Side-chain changes in a minibinder directed at Salinarimonas PqqD

The target was coenzyme PQQ synthesis protein D (PqqD) from Salinarimonas, or possibly one domain of it. The site lay across its β-strands and adjoining loops.

Target sequence: MTETARLVAASPSCVETAFGEGIVLLDLGDNTCFRLNAVSTIVWRALPQAGTGAVPVDDLVARVTDTFAVDEARCRADVERLVGLMAERGLVRVEETSTSAAEDAHAPAVAP

Starting minibinder, 69 residues: SKSRREVFREFIRRLDKIPGGKPIGIIRRKRGGKLKVIVEVEPPSPEARRLAEEYAREMQEAYERERRQ

Computed backbone of the complex, before any changes:
């Protein structure tokens, strides 16, 4: 396959709680509150709990496509745009990983 | 000594019980150079506004406590 996968993880600074049939998030970093719509709720619920992992954007697209039975290409564009907005607001983190070995192996300077 | 997490969850739980009460958005604004938590609710009933004002005070206090720690 070709490329790095973009992985999405919930921000550890966000608190979720139920509101009606949906979710409201609070970003503890800037005290901003977000009421999630139906699509955003599905995306958020597809994420592992903060600090426990990340999922590929493809998995999020599949979850939304399965829920609404809509065209995958349109759904993908909308989900990718939504993930970008969520990342911009600090609700999620987007990570790229095609090779997780050898990461930033900066050898630290030896301390005296 | 409620954490910000506890203050938030209690606010949303109480707001959810007000007919038509919904947070439109919680917008942080600077006021006098300090961070302020401003809560907008829909509809603007007296009950919902009172709850939002209480939340803003408690959240600001919790925020300030956590910054000092």
């Amino acid at each position: 396959m070709t490329e790095t996968a973009r992985l999405v993880a919930a921000s550890p600074s966000c608190v979720e709680t139920a509101f009606g049939e949906g979710i409201v998030l609070l970003d503890l970093g800037d005290n901003t509150c977000f009421r999630l719509n139906a699509v955003s709720t599905i995306v958020w619920r597809a994420l592992p709990q903060a600090g426990t992992g990340a999922v590929p954007v493809d998995d999020l697209v599949a979850r939304v496509t399965d829920t609404f039975a809509v065209d995958e290409a349109r759904c993908r564009a909308d989900v990718e745009r939504l993930v970008g907005l969520m990342a911009e607001r600090g609700l999620v983190r987007v990570e790229e990983t095609s090779t997780s070995a050898a990461e930033d192996a900066h050898a630290p300077a030896v301390a005296p | 000594s409620k954490s910000r997490r506890e203050v938030f969850r209690e606010f949303i739980r109480r707001l959810d019980k007000i007919p038509g009460g919904k947070p439109i958005g919680i917008i942080r604004r600077k006021r006098g150079g300090k961070l302020k938590v401003i809560v907008e609710v829909e509809p603007p009933s007296p009950e919902a506004r009172r709850l939002a004002e209480e939340y803003a005070r408690e959240m600001q206090e919790a925020y300030e406590r956590e910054r000092r720690q």

The site comprised target strand residues Val15 to Phe19, Val24 to Leu26, Asn31 to Cys33 and Arg35, with loop residues Gly20, Leu28 and Asp30. All structures and binding outcomes described here were predicted, and none was measured. Each trial altered the incumbent, the best design up to that point. The first incumbent was the starting design, which the model could not place reliably on the target.

Trial 1. Binder phenylalanine 8, in the first helix, was changed to methionine, and isoleucine 26, in the first strand, to phenylalanine. Neither had assignable contacts. The variant was less likely to bind, by the model, and was discarded. Its placement also remained uncertain, so contacts offered no explanation.

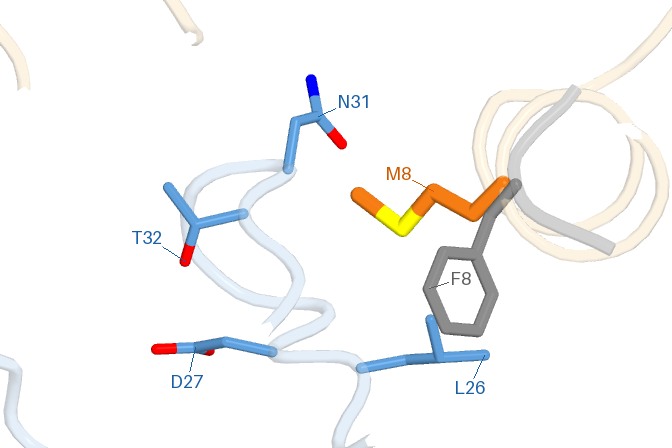
Phenylalanine 8 to methionine near target Leu26, Asp27, Asn31 and Thr32, with the old binder superposed on the new pose, the old side chain gray, the new one orange and target residues blue. Each close-up shows one of several predicted models, with close polar atoms joined by dashes; a bond that most other predictions lack is treated as absent in the text.

Trial 2. Binder isoleucine 12, a first-helix residue with no established partner, was changed to proline. Predicted binding became less likely, and the starting design stayed. No reliable pose emerged. Proline lacks the amide hydrogen used in helical hydrogen bonding and may have distorted the helix.

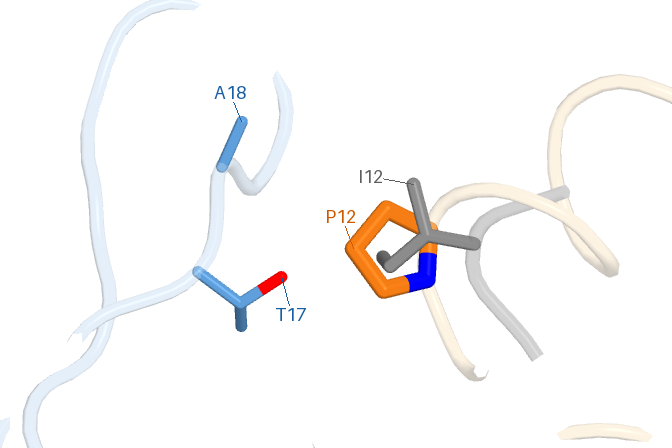
Isoleucine 12 to proline near target Thr17 and Ala18, with the old binder superposed on the new pose.

Trial 3. Binder glycine 21, in a loop and without defined contacts, was changed to isoleucine. The model judged this variant less likely to bind, and it was dropped. Its position was unresolved, although a branched residue might have restricted a turn that relied on glycine's flexibility.

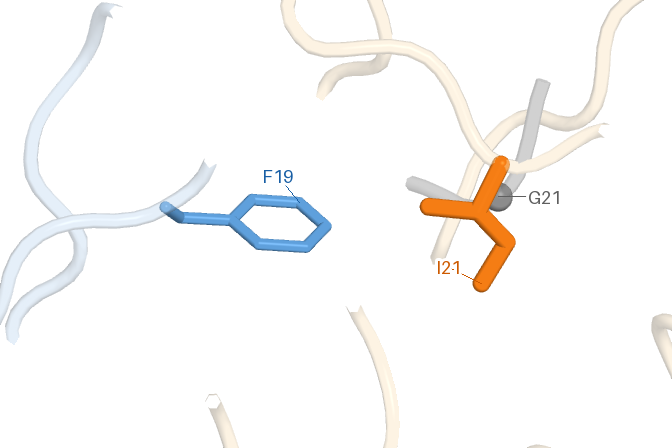
Glycine 21 to isoleucine near target Phe19.

Trial 4. Binder arginine 9, in the first helix and with no known partner, was changed to glutamine. By the model, binding was about as likely as before, so the incumbent stood. Removing this positive charge did not settle where the binder sat.

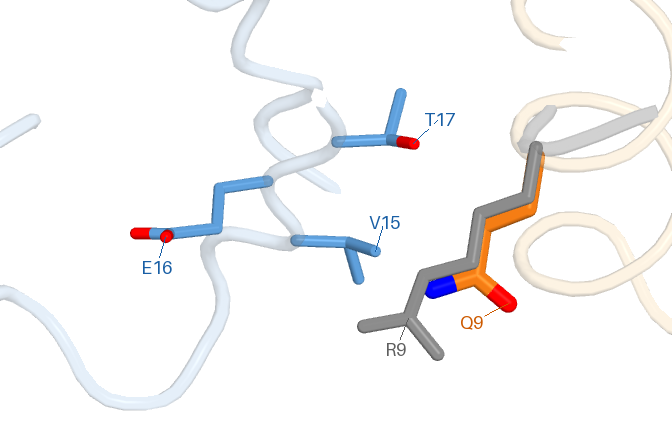
Arginine 9 to glutamine near target Val15, Glu16 and Thr17.

Trial 5. In the binder's first strand, arginine 28 was changed to methionine and lysine 30 to glutamate. Neither had defined contacts. The variant was more likely to bind, by the model, and became the incumbent. It had a definite pose, with Met28 against target Leu26 and Asn31, while Glu30 made no persistent contact. Methionine plausibly suited the nonpolar leucine better than arginine did, but the reduced positive charge could also have helped, and the changes were not separated.

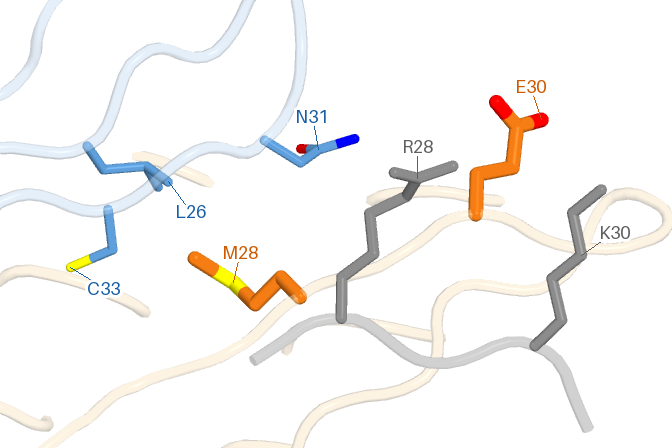
Arginine 28 to methionine and lysine 30 to glutamate near target Leu26, Asn31 and Cys33, with the old binder superposed on the new pose.

Trial 6. In the binder's first helix, isoleucine 12 was changed to leucine and aspartate 16 to methionine. Ile12 had rested on target Thr17 and Phe19, and Asp16 had touched Phe19 while hydrogen-bonding to the target backbone at Gly20. Binding became far less likely in the model, and both changes were rejected. The pose was no longer reliable, perhaps because methionine could not replace the hydrogen bond or because leucine's branching fitted poorly.

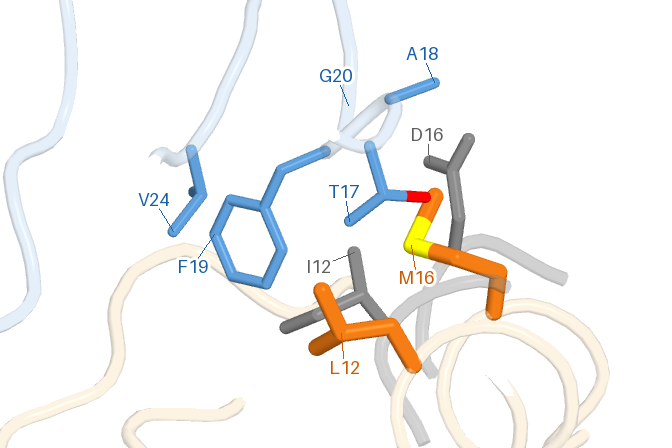
Isoleucine 12 to leucine and aspartate 16 to methionine near target Thr17, Phe19, Gly20 and Val24.

Trial 7. Binder isoleucine 12 was changed to phenylalanine, and proline 23, in the first strand, to leucine. Both had contacted target Phe19, and Ile12 also Thr17. The model found this design more likely to bind, and it replaced the incumbent. Phe12 kept both partners and reached target Val24, whereas Leu23 only grazed Phe19. The larger ring probably covered more of the nonpolar patch, although its contribution was not isolated.

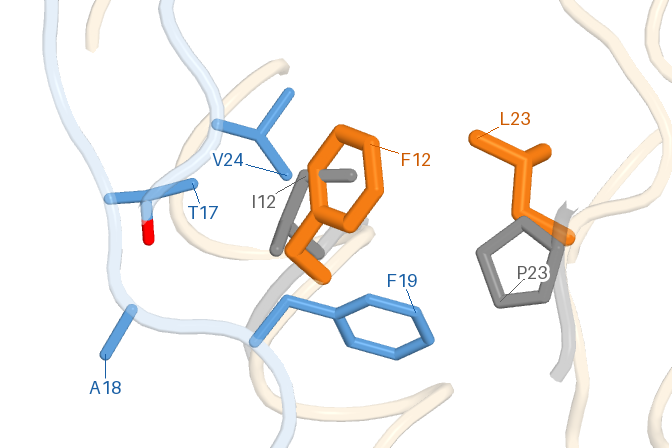
Isoleucine 12 to phenylalanine and proline 23 to leucine near target Thr17, Ala18, Phe19 and Val24.

Trial 8. Binder phenylalanine 8 was changed to tyrosine and phenylalanine 12 to lysine. Phe8 had nestled among target Val15, Thr17, Val24, Leu25, Leu26 and Cys33, and Phe12 had covered Thr17, Phe19 and Val24. The variant was far less likely to bind, by the model, and was discarded. It could not be placed with confidence. A hydroxyl or a charge is costly to bury, and either could have disrupted this largely nonpolar contact.

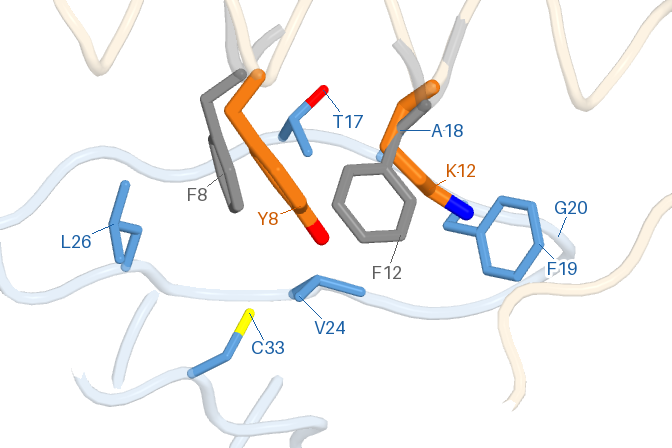
Phenylalanine 8 to tyrosine and phenylalanine 12 to lysine near target Thr17, Phe19, Val24, Leu26 and Cys33, with the variant superposed on the earlier pose.

Trial 9. Binder phenylalanine 8 was changed to leucine and leucine 23 to phenylalanine. Phe8 had occupied the patch around target Val15, Val24 and Leu26, while Leu23 had brushed Phe19. The predicted likelihood of binding fell sharply, leaving the incumbent in place. No dependable pose remained. Leucine may have been too small to replace the ring, or the added bulk at position 23 may have interfered.

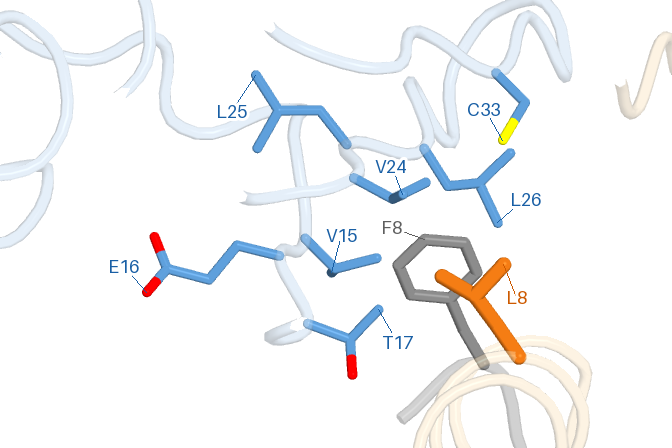
Phenylalanine 8 to leucine near target Val15, Thr17, Val24, Leu26 and Cys33.

Trial 10. Binder phenylalanine 12 was changed to isoleucine and aspartate 16 to arginine. Phe12 had lain on target Thr17, Phe19 and Val24, and Asp16 had engaged Phe19 and the Gly20 backbone. The model rated binding far less likely, and neither change was kept. The binder's placement became uncertain. Since Ile12 had supported a definite pose in trial 5, the long, oppositely charged arginine seemed the likelier cause.

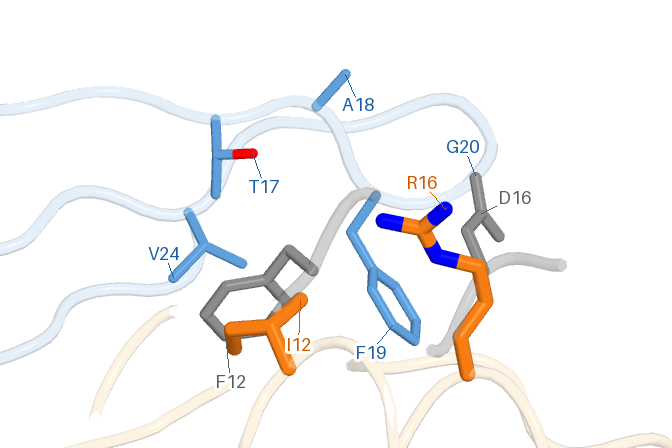
Phenylalanine 12 to isoleucine and aspartate 16 to arginine near target Thr17, Phe19, Gly20 and Val24.

Trial 11. Binder arginine 4, in the first helix, and methionine 28 were each changed to leucine. Arg4 had leaned on target Leu28 and hydrogen-bonded to its backbone and to Asn31, which binder Met28 also touched. By the model, the variant was much less likely to bind, and it was rejected. It lacked a reliable pose. Leucine's side chain cannot form hydrogen bonds, which may explain the result, as may the loss of methionine's flexible reach.

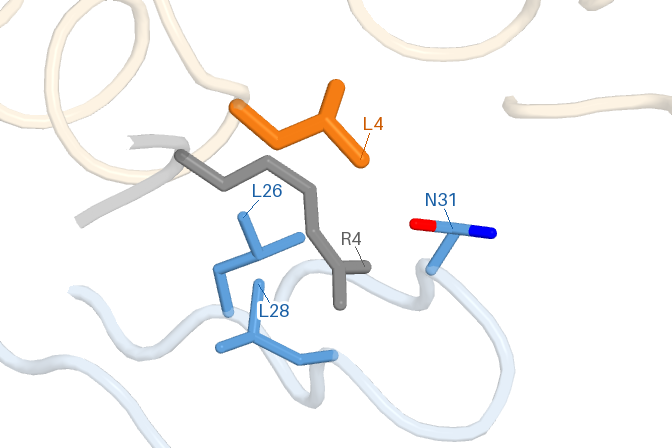
Arginine 4 to leucine near target Leu26, Leu28 and Asn31.

Trial 12. Binder phenylalanine 8 and arginine 9 were each changed to tyrosine. Phe8 had filled the target's nonpolar patch, while Arg9 had lain along target Val15 and Thr17 and hydrogen-bonded to the Glu16 backbone. Predicted binding was far less likely, and the incumbent was retained. New contacts could not be assigned. As in trial 8, the hydroxyl at position 8 was a possible cause, but a second change again confounded it.

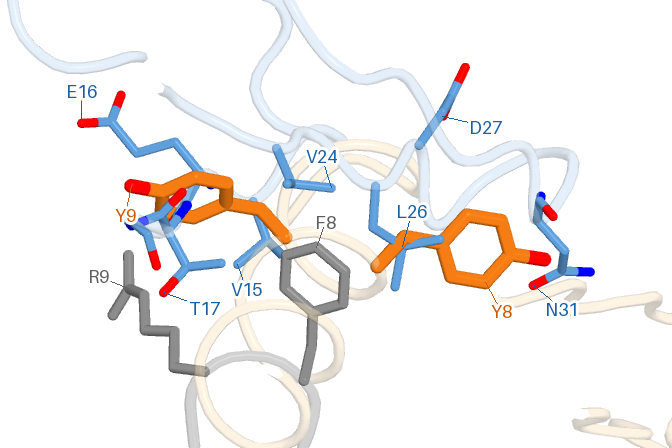
Phenylalanine 8 and arginine 9 to tyrosine near target Val15, Glu16, Thr17, Val24 and Leu26, with the variant superposed on the earlier pose.

Trial 13. Binder glycine 25, in the first strand, was changed to alanine, and tyrosine 63, in the second helix, to leucine. Gly25 had made no lasting contact, and Tyr63 had only skimmed target Asn31. The design was more likely to bind, by the model, and both changes were carried forward. Ala25 and Leu63 were as peripheral as their predecessors, but binder Leu23 now met target Arg35. The benefit may have been indirect, through the binder's own packing.

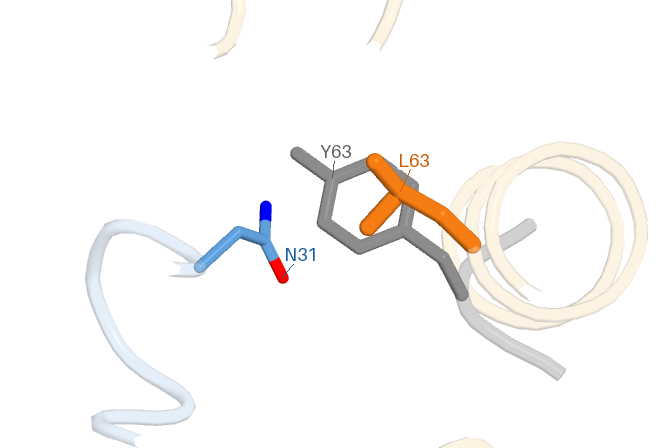
Tyrosine 63 to leucine near target Asn31.

Trial 14. Binder arginine 9 was changed to leucine and glutamate 30 to methionine. Arg9 had hydrogen-bonded to the target's Glu16 backbone, and Glu30 had lightly touched Asn31. The model considered the variant less likely to bind, and it was set aside. Leu9 lay against target Val15 and Thr17, while Met30 found no consistent partner. Binder Met59 gained contact with target Asn31, and binder Arg5 lost target Leu28. The added packing apparently did not compensate for the lost interactions.

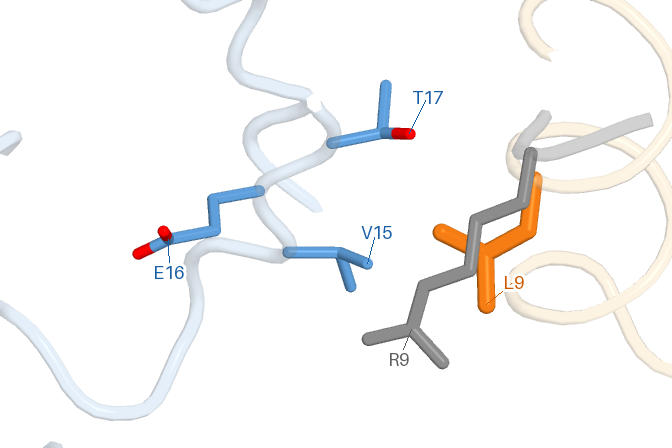
Arginine 9 to leucine near target Val15, Glu16 and Thr17.

Trial 15. Binder arginine 4 and leucine 23 were each changed to isoleucine. Arg4 had touched target Leu28 and hydrogen-bonded to its backbone and to Asn31. Leu23 had contacted target Phe19 and Arg35, its own backbone hydrogen-bonding to the latter. Binding was predicted to be far less likely, and the incumbent stood. Ile4 still touched Leu28 but formed neither bond, and Ile23 had no stable contact. Binder Leu63 settled against target Asn31, but binder Arg5 and Met28 lost target Leu28 and Cys33, respectively. Both edges of the interface appeared to have loosened.

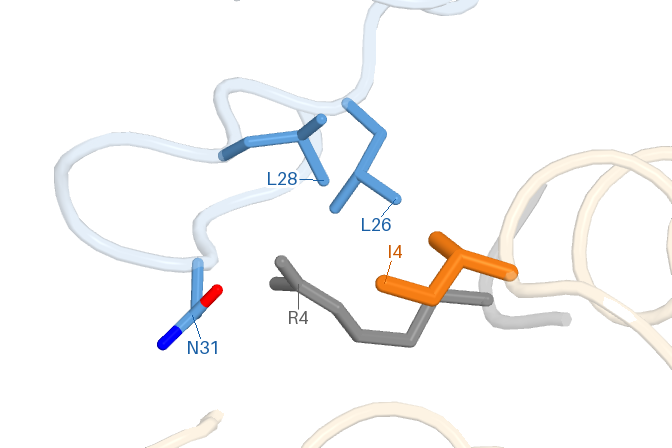
Arginine 4 to isoleucine near target Leu26, Leu28 and Asn31.

Trial 16. Binder phenylalanine 8 was changed to tyrosine and aspartate 16 to serine. Phe8 had contacted target Val15 to Thr17, Val24 to Leu26 and Cys33, and Asp16 had engaged Phe19 and the Gly20 backbone. The modelled likelihood of binding dropped steeply, and the variant was discarded. Like the other Tyr8 variants, it had no dependable pose, which suggested that the patch disfavored a hydroxyl. Serine might also have been too short to reach target Gly20.

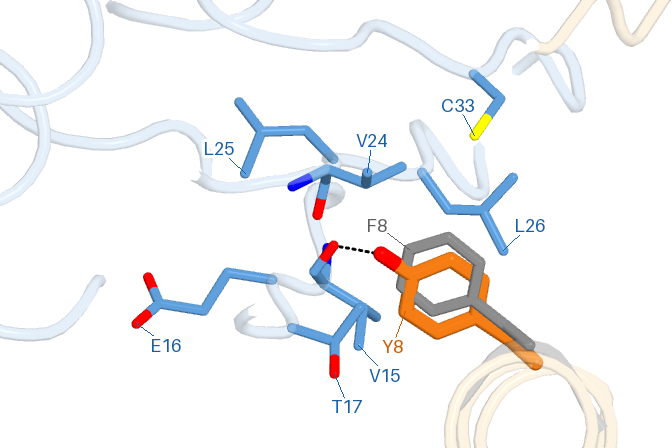
Phenylalanine 8 to tyrosine near target Val15, Thr17, Val24, Leu26 and Cys33.

Trial 17. Binder valine 37, a second-strand residue without persistent target contact, was changed to isoleucine. By the model, this design was more likely to bind, and it became the incumbent. Ile37 likewise stayed off the target, while binder Met28 regained target Leu26 and binder Arg5 lost target Leu28. No direct contact explained the gain, but the extra carbon may have adjusted the binder's internal packing.

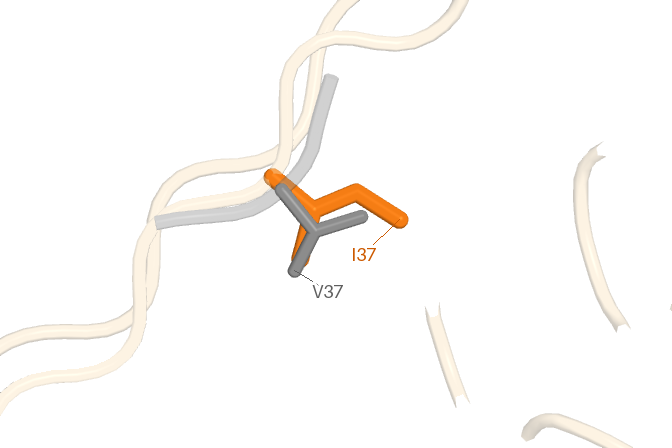
Valine 37 to isoleucine, with no target residue close enough to be drawn.

The design from trial 17 was the best overall. It had a confidently predicted interface and, by the model, was far more likely to bind than the starting design. It retained the substitutions that gave Phe12, Leu23, Ala25, Met28, Glu30, Ile37 and Leu63.

Final sequence: SKSRREVFREFFRRLDKIPGGKLIAIIMRERGGKLKIIVEVEPPSPEARRLAEEYAREMQEALERERRQ

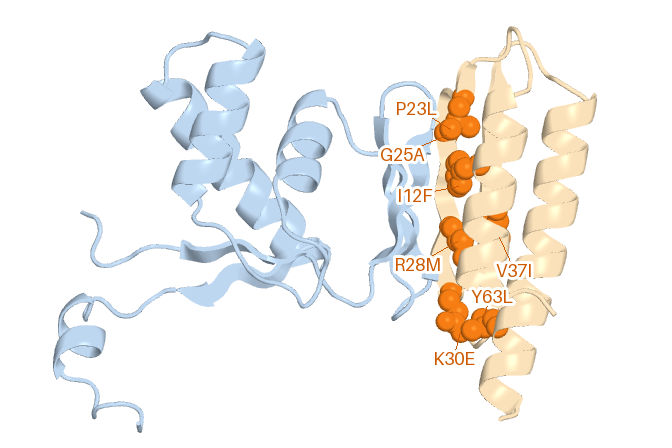
The final complex, with the target pale blue, the binder pale orange and side chains that differ from the start as orange spheres.

The predictions favored a binder helix that laid nonpolar aromatic rings on the target's strands: Phe8 on the patch around target Val15, Val24, Leu26 and Cys33, and Phe12 on Thr17, Phe19 and Val24. Other nonpolar side chains extended this core. Binder Leu15 and Leu23 met target Phe19, with Leu23 also engaging Arg35, binder Ile26 met target Cys33, and the flexible binder Met28 spanned target Leu26, Asn31 and Cys33.

Around the core, the predictions favored hydrogen-bonding side chains. Binder Arg4, Arg9 and Asp16 bonded to the target backbone at Leu28, Glu16 and Gly20, respectively, and binder Arg4 and Glu30 to target Asn31. Modest nonpolar changes away from the interface could also help, as Ile37 showed.

The model disfavored variants with tyrosine, leucine or methionine at binder position 8, lysine or proline at 12, isoleucine at 21, phenylalanine or isoleucine at 23, aliphatic residues at 4 or 9, or any tested replacement of Asp16. Apart from Pro12 and Ile21, these were tested only in pairs, so their individual effects remained inferred. Overall, the predictions favored keeping the center aromatic and nonpolar while preserving the hydrogen bonds at its rim.